User: The target is a carboxypeptidase regulatory-like domain-containing protein from Planctomycetia, possibly just one domain of it: MRIFVWLCLWFVVGCSDGRPELVEATGRVQQQGQAVTAGSIAFHPDTANAFRGDVPTSQLQLDGSFLMQTYPWGEGVSVGRYVVTLSSQLAGRLGLPEYANPEQSPLRVEVGAEGLRGHVIELPRSGSAGQSGGRVR

The starting design is an 80-residue minibinder: NIEIEIKIEILEIIEEILTIIRNILPKILFRLKRLASEGGSEYKYKIKIVKKILDILEKIHLKVVEEIEKLEKELEKLNQ

The predicted pose of the binder on its target:
Amino acid sequence: MRIFVWLCLWFVVGCSDGRPELVEATGRVQQQGQAVTAGSIAFHPDTANAFRGDVPTSQLQLDGSFLMQTYPWGEGVSVGRYVVTLSSQLAGRLGLPEYANPEQSPLRVEVGAEGLRGHVIELPRSGSAGQSGGRVR
Amino acid sequence: NIEIEIKIEILEIIEEILTIIRNILPKILFRLKRLASEGGSEYKYKIKIVKKILDILEKIHLKVVEEIEKLEKELEKLNQ
């Protein structure tokens, strides 16, 4: 009898709507002190993360700021480790095309239960052809 | 030069509008994806359209940023 009750509890937990617990993840993207705008970023969850169902994203605002969102659940990201990518068009414009590929991007963030607030993603200077196009507002 | 300054101001307004639209469309896209998962096959085509619109808007926005940077360099040159 008690084993069946425990199995039902496991089944009920597994049948939840799958909503992840989300924590704040905000900050800015910049390159050599200049805001990076007009593109987007994605946080690709590590395979060890408890929630890997959706890739959090944010459009970059006019000041280079991001507010990560995990659609359709809401603002924020689940606790875990992430590889950060730039949208492919933005990465290309900045001369950092490898930053668009989650298997090649060197950008890493770890999001704890406290979340990320004011986190700065600093992009390297690209080669001679790829200078930052961001604007500070 | 006042003409260049006016062009920059117009492009900055266009940037603001693009940013607003590009913050809204992902929310619509996720609602469409949810509707499609509930059995609405007609939403799959709408998803494709919204994804294409987002791609085009990013291209336009990056071009607007590039043009603003070019005009700012021209204005700086004239004000030496």

Where do they meet?

Advisor: The binder's first helix runs past target Leu62, Gln61 and Gln59 toward a loop carrying Tyr71 and Pro72. Its second helix faces target Ala38, Gly39, Ser87, Gln89, Leu90 and Arg93. All structures and binding effects here are computed estimates, untested by experiment. Each candidate mutates the binder and is compared with the reference, the best design so far.

User: What about leucine in place of Phe30, which rests on target Tyr71 and Pro72, with phenylalanine in place of His61, which lies against target Ala38?

Advisor: The pair is predicted to diminish binding sharply. No reliable pose emerges, and neither mutation can be singled out.

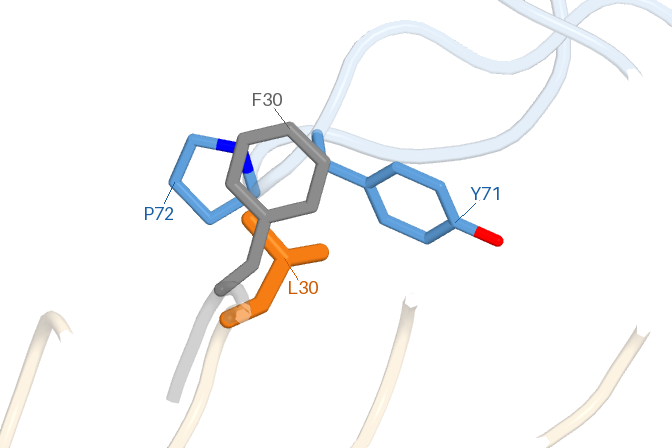
Leucine in place of Phe30, overlaid on the reference pose near target Tyr71 and Pro72, with the old side chain gray, the new orange and target residues blue. The close-ups each come from a single predicted structure, whose polar contacts are dashed; the description keeps to bonds found in a majority of the models.

User: And leucine in place of Glu58, which lies on target Gly39 and hydrogen bonds to Ser87?

Advisor: That is far inferior by the score. The model cannot place the binder with confidence, probably because leucine offers no hydrogen bond to this polar spot.

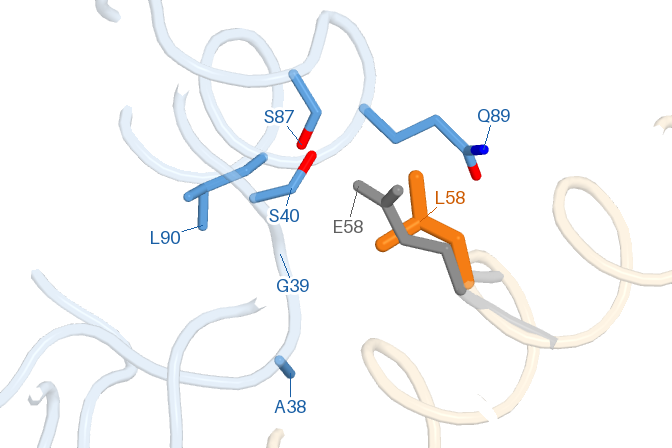
Leucine in place of Glu58, overlaid on the reference pose near target Gly39 and Ser87.

User: Val65 only grazes target Thr37, Ala38, Arg93 and Gly133. What does alanine in its place do?

Advisor: It is predicted to diminish binding. Alanine still grazes these, except Gly133, and binder Lys59 gains a backbone hydrogen bond with target Gln89. The contacts explain little, though valine may fill useful space.

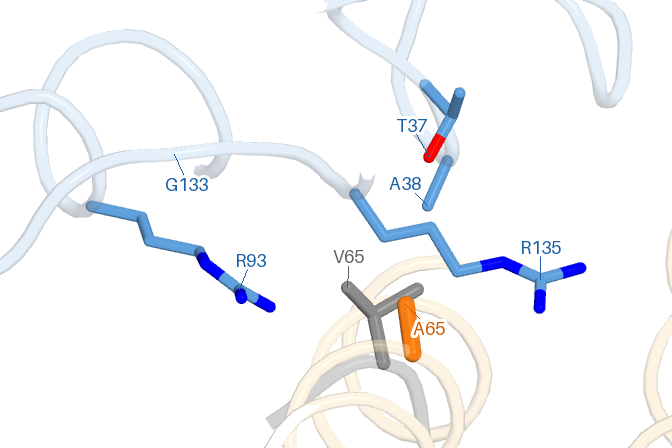
Alanine in place of Val65, near target Thr37, Ala38 and Arg93.

User: How about methionine in place of Glu66, which forms a salt bridge with target Arg93?

Advisor: By the score, it is much inferior. Methionine lies against Arg93 without pairing with its charge, and binder Arg22 loses its hydrogen bond to the target's Ala38 backbone. Either loss could matter.

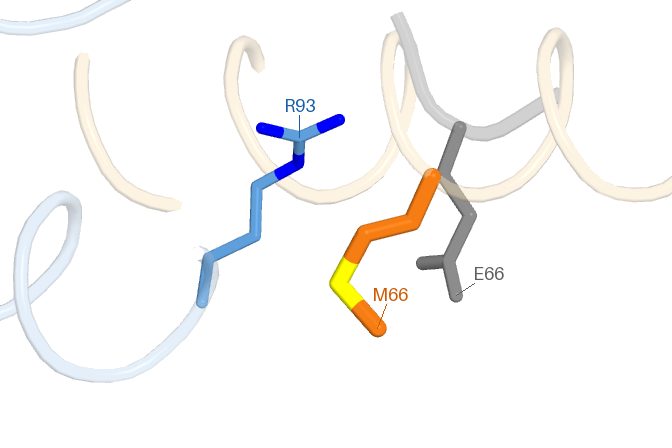
Methionine in place of Glu66, beside target Arg93.

User: Suppose leucine goes in place of Ile68, which leans on target Arg135.

Advisor: This is predicted to diminish binding. Leucine keeps that contact, so the reason is unclear.

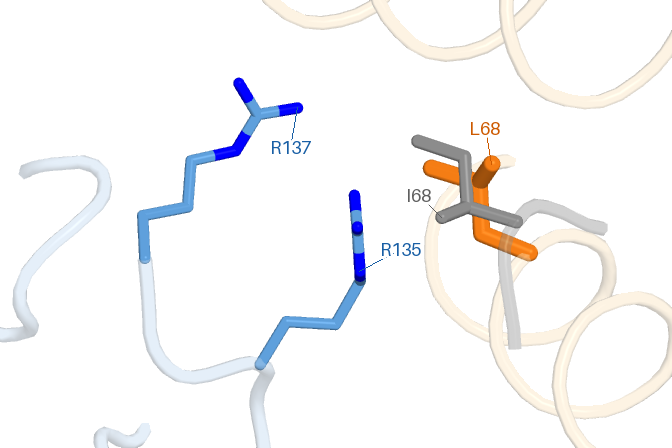
Leucine in place of Ile68, near target Arg135 and Arg137.

User: What of serine in place of Pro26, which sits against target Tyr71?

Advisor: It is predicted to boost binding and becomes the reference. Serine hydrogen bonds to target Gln59, while binder Phe30 gains contact with target Gly74, and binder Lys33 with target Tyr71. Proline disrupts a helix's backbone hydrogen bonds, so removing it may let the helix settle against the loop.

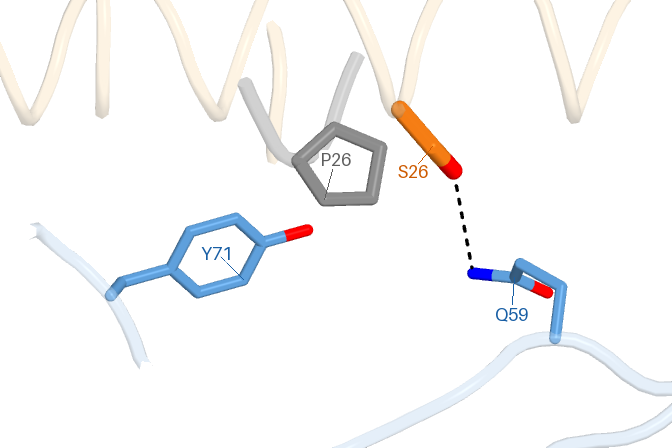
Serine in place of Pro26, near target Gln59 and Tyr71.

User: Phe30 now covers target Tyr71 through Gly74, and Glu58 still meets target Gly39 and Ser87. What about glutamine in place of Phe30 and arginine in place of Glu58?

Advisor: The candidate is far inferior by the score, and its pose is uncertain. Losing a hydrophobic contact and reversing a charge could each contribute.

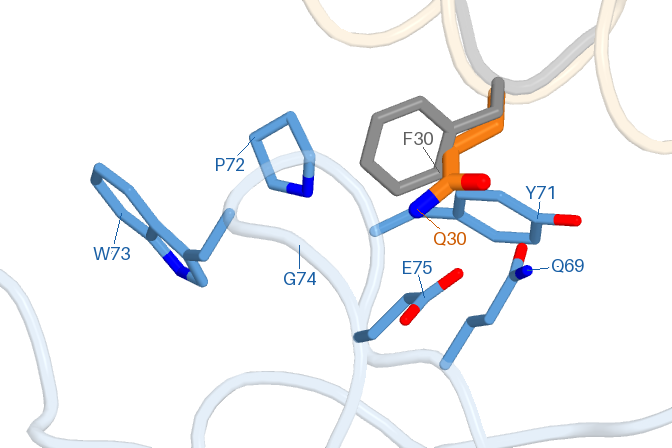
Glutamine in place of Phe30, overlaid on the reference pose near target Tyr71, Pro72 and Trp73.

User: And methionine in place of Phe30, on that same loop, with tyrosine in place of Ser37, which touches target Pro72?

Advisor: Together they are superior by the score, and both carry forward. Methionine contacts target Gln69, Tyr71, Pro72 and Gly74, while tyrosine lies on Pro72 and Trp73. Binder Ser26 adds a backbone hydrogen bond with target Tyr71. Wider coverage of the loop's rings plausibly helps, though the credit is shared.

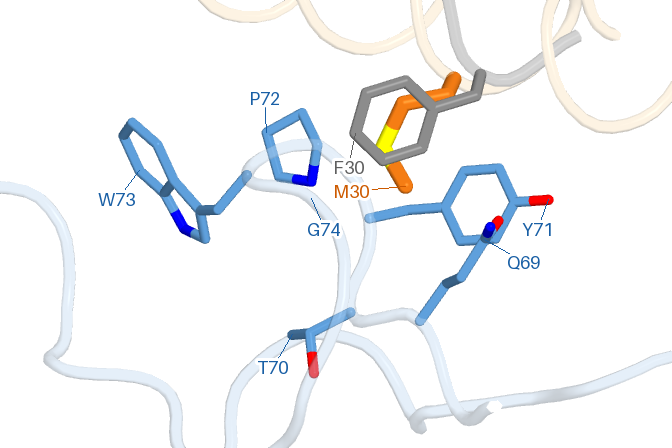
Methionine in place of Phe30, near target Gln69, Tyr71, Pro72 and Gly74.

User: Arg22 hydrogen bonds with target Gln59 and the Ala38 backbone. What if glutamine goes in place of Arg22, and lysine in place of Glu58, the partner of target Ser87?

Advisor: That is predicted to diminish binding severely. No dependable pose remains, perhaps because both helices lose a polar anchor.

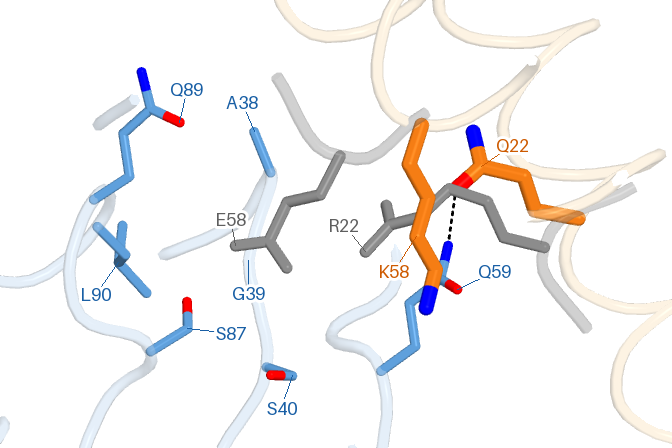
Glutamine in place of Arg22 and lysine in place of Glu58, near target Ala38, Gln59 and Ser87.

User: How does methionine fare in place of Lys59, which rests on target Gln89?

Advisor: It is inferior by the score. Methionine hardly reaches Gln89, and binder Ser26 loses a hydrogen bond to target Tyr71. Lysine's long, polar-tipped chain may suit the glutamine better.

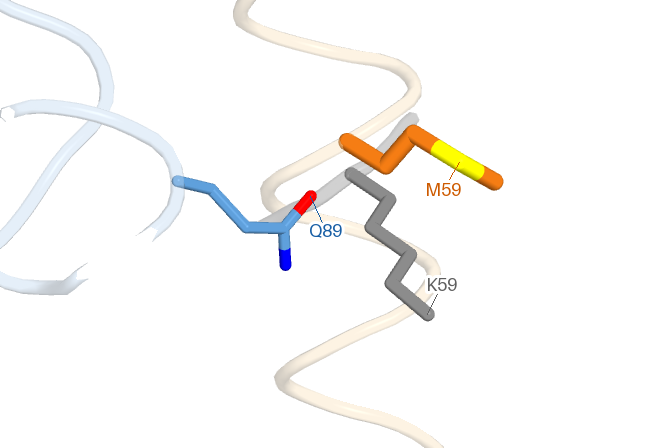
Methionine in place of Lys59, beside target Gln89.

User: Consider alanine in place of Arg22, by target Ala38 and Gln59, with glutamine in place of Met30, on the target's Tyr71 loop.

Advisor: The combination is predicted to diminish binding greatly. Alanine only brushes Gln59, and glutamine keeps just Tyr71. Binder Glu15, Ser26 and Leu29 also lose contacts, suggesting that the first helix loosens along its length.

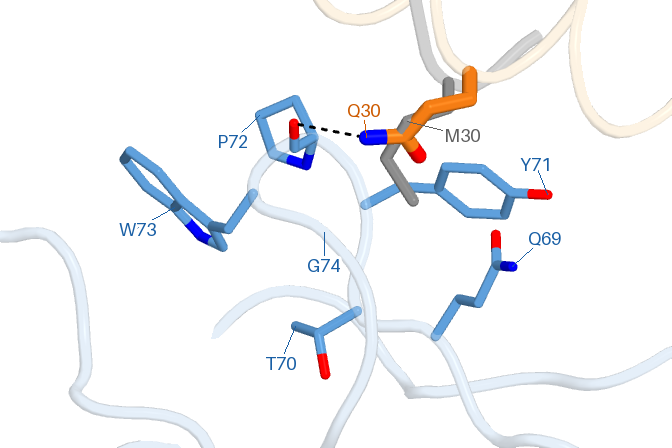
Glutamine in place of Met30, near target Gln69, Tyr71 and Pro72.

User: Binder Leu62 nestles among target Ala38, Gln89, Leu90 and Arg93. What about tryptophan in its place, with serine in place of Lys59, which also touches target Gln89?

Advisor: This candidate is far inferior by the score. Tryptophan keeps Ala38, Leu90 and Arg93 but loses Gln89, which serine scarcely reaches. The ring may be too bulky, though the serine could also be responsible.

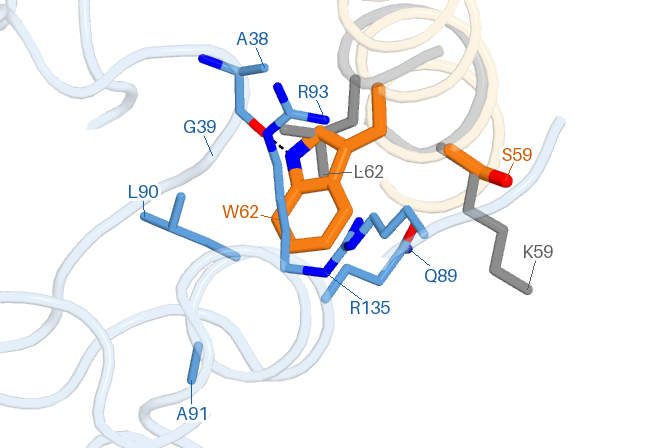
Tryptophan in place of Leu62 and serine in place of Lys59, near target Ala38, Gln89, Leu90 and Arg93.

User: And glutamine in place of Asn23, which hydrogen bonds to target Gln61, plus isoleucine in place of Leu29, which lies on target Tyr71?

Advisor: These are predicted to diminish binding steeply. Glutamine keeps the bond to Gln61, but isoleucine only skims Tyr71, and binder Ser26 loses its hydrogen bonds to that tyrosine. A poorer fit at the loop is plausible, though neither mutation is isolated.

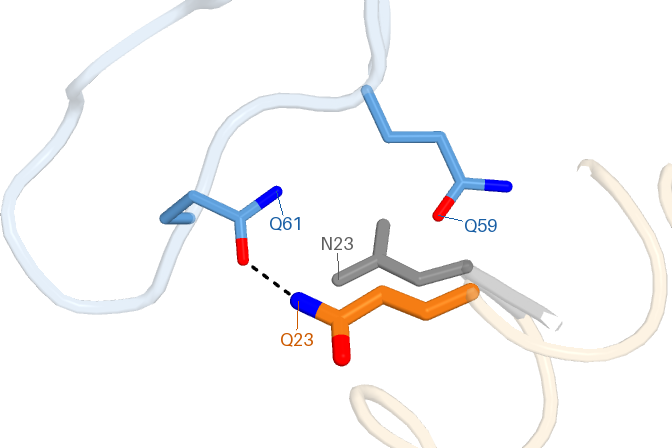
Glutamine in place of Asn23, near target Gln59 and Gln61.

User: What about serine in place of Tyr37, which covers target Pro72 and Trp73, with methionine in place of Glu66, now barely reaching target Arg93?

Advisor: By the score, the pair is much inferior. Serine only grazes Pro72, methionine lies on Arg93, and new bonds from binder Glu12 and Glu16 to target Arg137 do not compensate. Lost ring contact may hurt, but this methionine already fares badly alone.

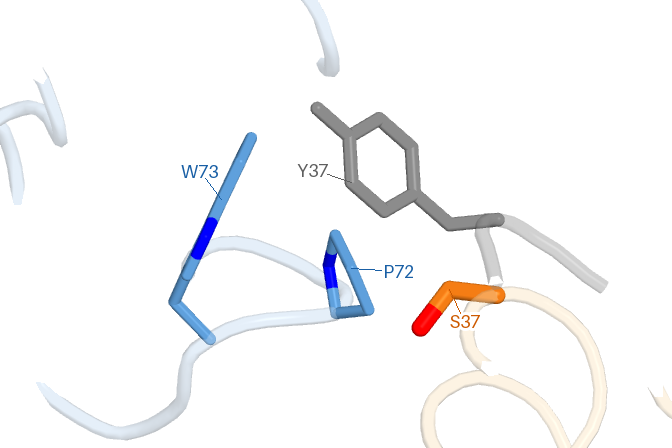
Serine in place of Tyr37, near target Pro72 and Trp73.

User: Lys33 rests on target Tyr71 and Pro72, and His61 on target Ala38. What follows from histidine in place of Lys33 and asparagine in place of His61?

Advisor: They are predicted to boost binding, and both join the reference. Each keeps its predecessor's contacts. New hydrogen bonds link binder Arg22 to the target's Gly39 backbone, binder Glu58 to target Ser40, and binder Asp55 to target Gln89, although Ser26 loses its bonds to target Tyr71. The smaller asparagine may let its neighbors seat better, or histidine may suit the loop's rings.

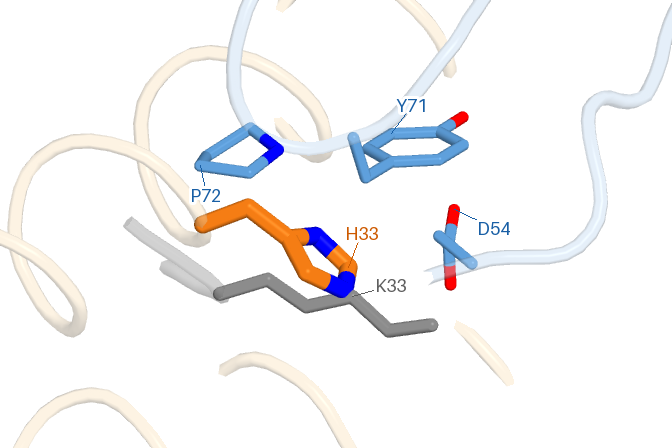
Histidine in place of Lys33, near target Tyr71 and Pro72.

User: Glu69 forms a salt bridge with target Arg93 and touches Arg135, while Lys73 skims target Gln131. What about glycine in place of Glu69 and histidine in place of Lys73?

Advisor: Predicted binding is about unchanged, so the reference stays. Neither new residue keeps a steady contact, suggesting these positions contribute little.

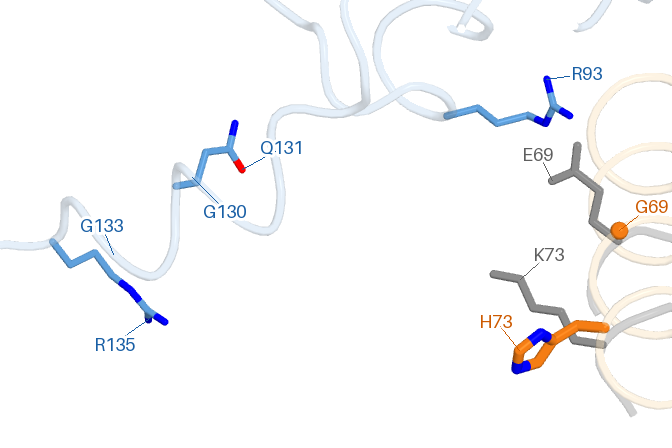
Glycine in place of Glu69 and histidine in place of Lys73, near target Arg93, Gln131 and Arg135.

User: And lysine alone in place of Glu58, which lies on target Gly39 and now hydrogen bonds to both Ser40 and Ser87?

Advisor: It is predicted to diminish binding drastically. Like every other replacement here, it leaves no trustworthy pose. The serine hydroxyls probably need an acceptor such as glutamate's carboxylate.

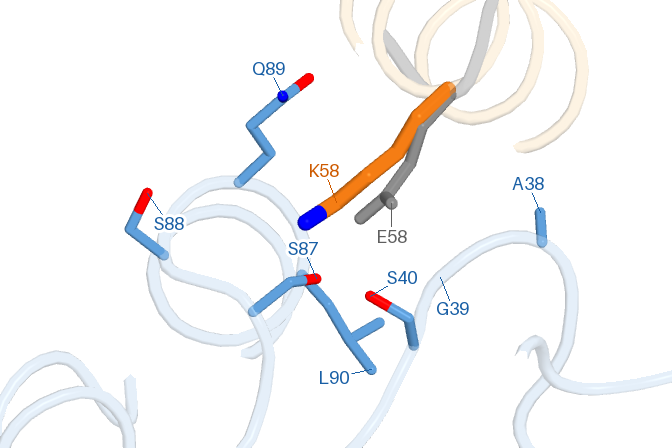
Lysine in place of Glu58, overlaid on the reference pose near target Gly39, Ser40 and Ser87.

User: Glu15 hydrogen bonds to target Thr37, touches Leu62 and pairs with Arg135. Ser26 now just brushes target Gln59, Gln69 and Tyr71. What about aspartate in place of Glu15 and valine in place of Ser26?

Advisor: The candidate is roughly level by the score and is not kept. The shorter aspartate only grazes target Leu62, while valine rests on target Gln59. The effects may offset, or both may be small.

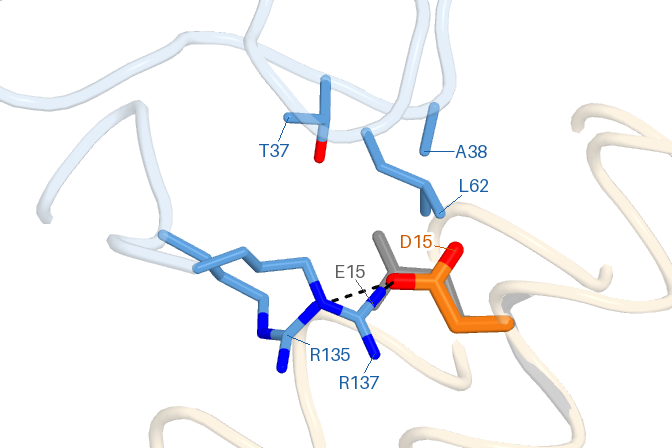
Aspartate in place of Glu15, near target Thr37, Leu62 and Arg135.

User: What does leucine do in place of Glu69, by target Arg93 and Arg135?

Advisor: It leaves predicted binding much the same, and the reference stands. Leucine keeps the Arg135 contact without the Arg93 salt bridge, while binder Glu12 gains a bridge to target Arg135. Again, Glu69's charge appears dispensable.

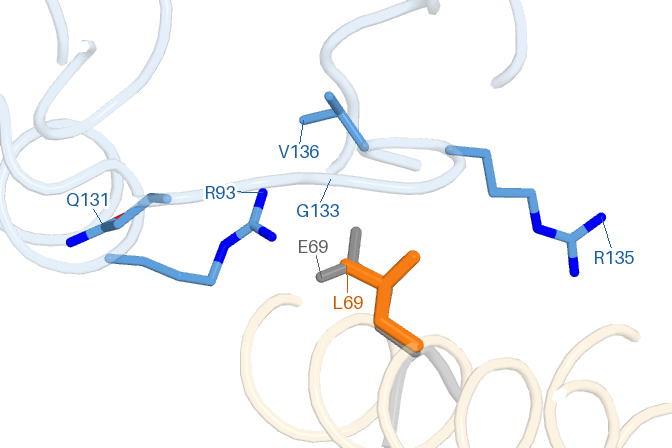
Leucine in place of Glu69, near target Arg93 and Arg135.

User: Which design is best overall?

Advisor: The one carrying Ser26, Met30, His33, Tyr37 and Asn61, which is far superior to the start by the score and has a confidently modeled interface: NIEIEIKIEILEIIEEILTIIRNILSKILMRLHRLAYEGGSEYKYKIKIVKKILDILEKINLKVVEEIEKLEKELEKLNQ

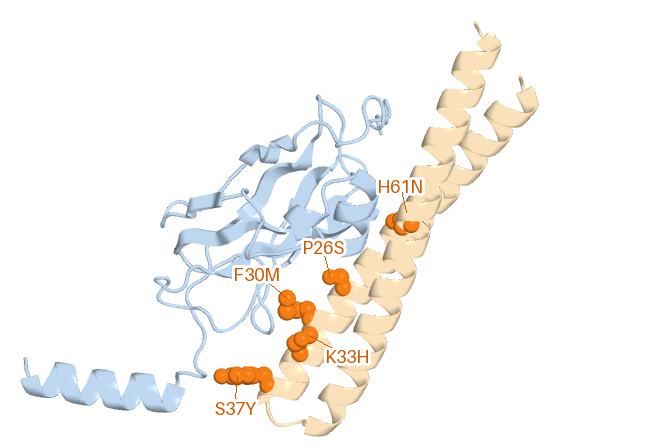
The final complex, with the target pale blue, the binder pale orange and side chains that differ from the start as orange spheres.

User: So what does this target want from a binder?

Advisor: The predictions favor a polar center with hydrophobic contacts alongside. The clearest requirement is glutamate at binder position 58, accepting hydrogen bonds from target Ser40 and Ser87. Binder Arg22 reaches the target's Ala38 and Gly39 backbone, and binder Asn23 bonds to target Gln59 and Gln61, though neither is changed alone.

Over the target's loop around Tyr71, they favor hydrophobic or ring-bearing side chains: Leu29, Met30, His33 and Tyr37, with serine rather than proline at 26. On the second helix, they favor Lys59 by target Gln89, compact Asn61 by target Ala38 and Leu62 against target Leu90, while retaining Val65, Glu66 and Ile68. Positions 69 and 73 look tolerant.

The main things to avoid are a hydrophobic or positive residue at 58 and methionine at 59 or 66. Shortening Arg22, putting glutamine at 30 and enlarging binder Leu62 also look unfavorable, although that evidence comes only from paired mutations.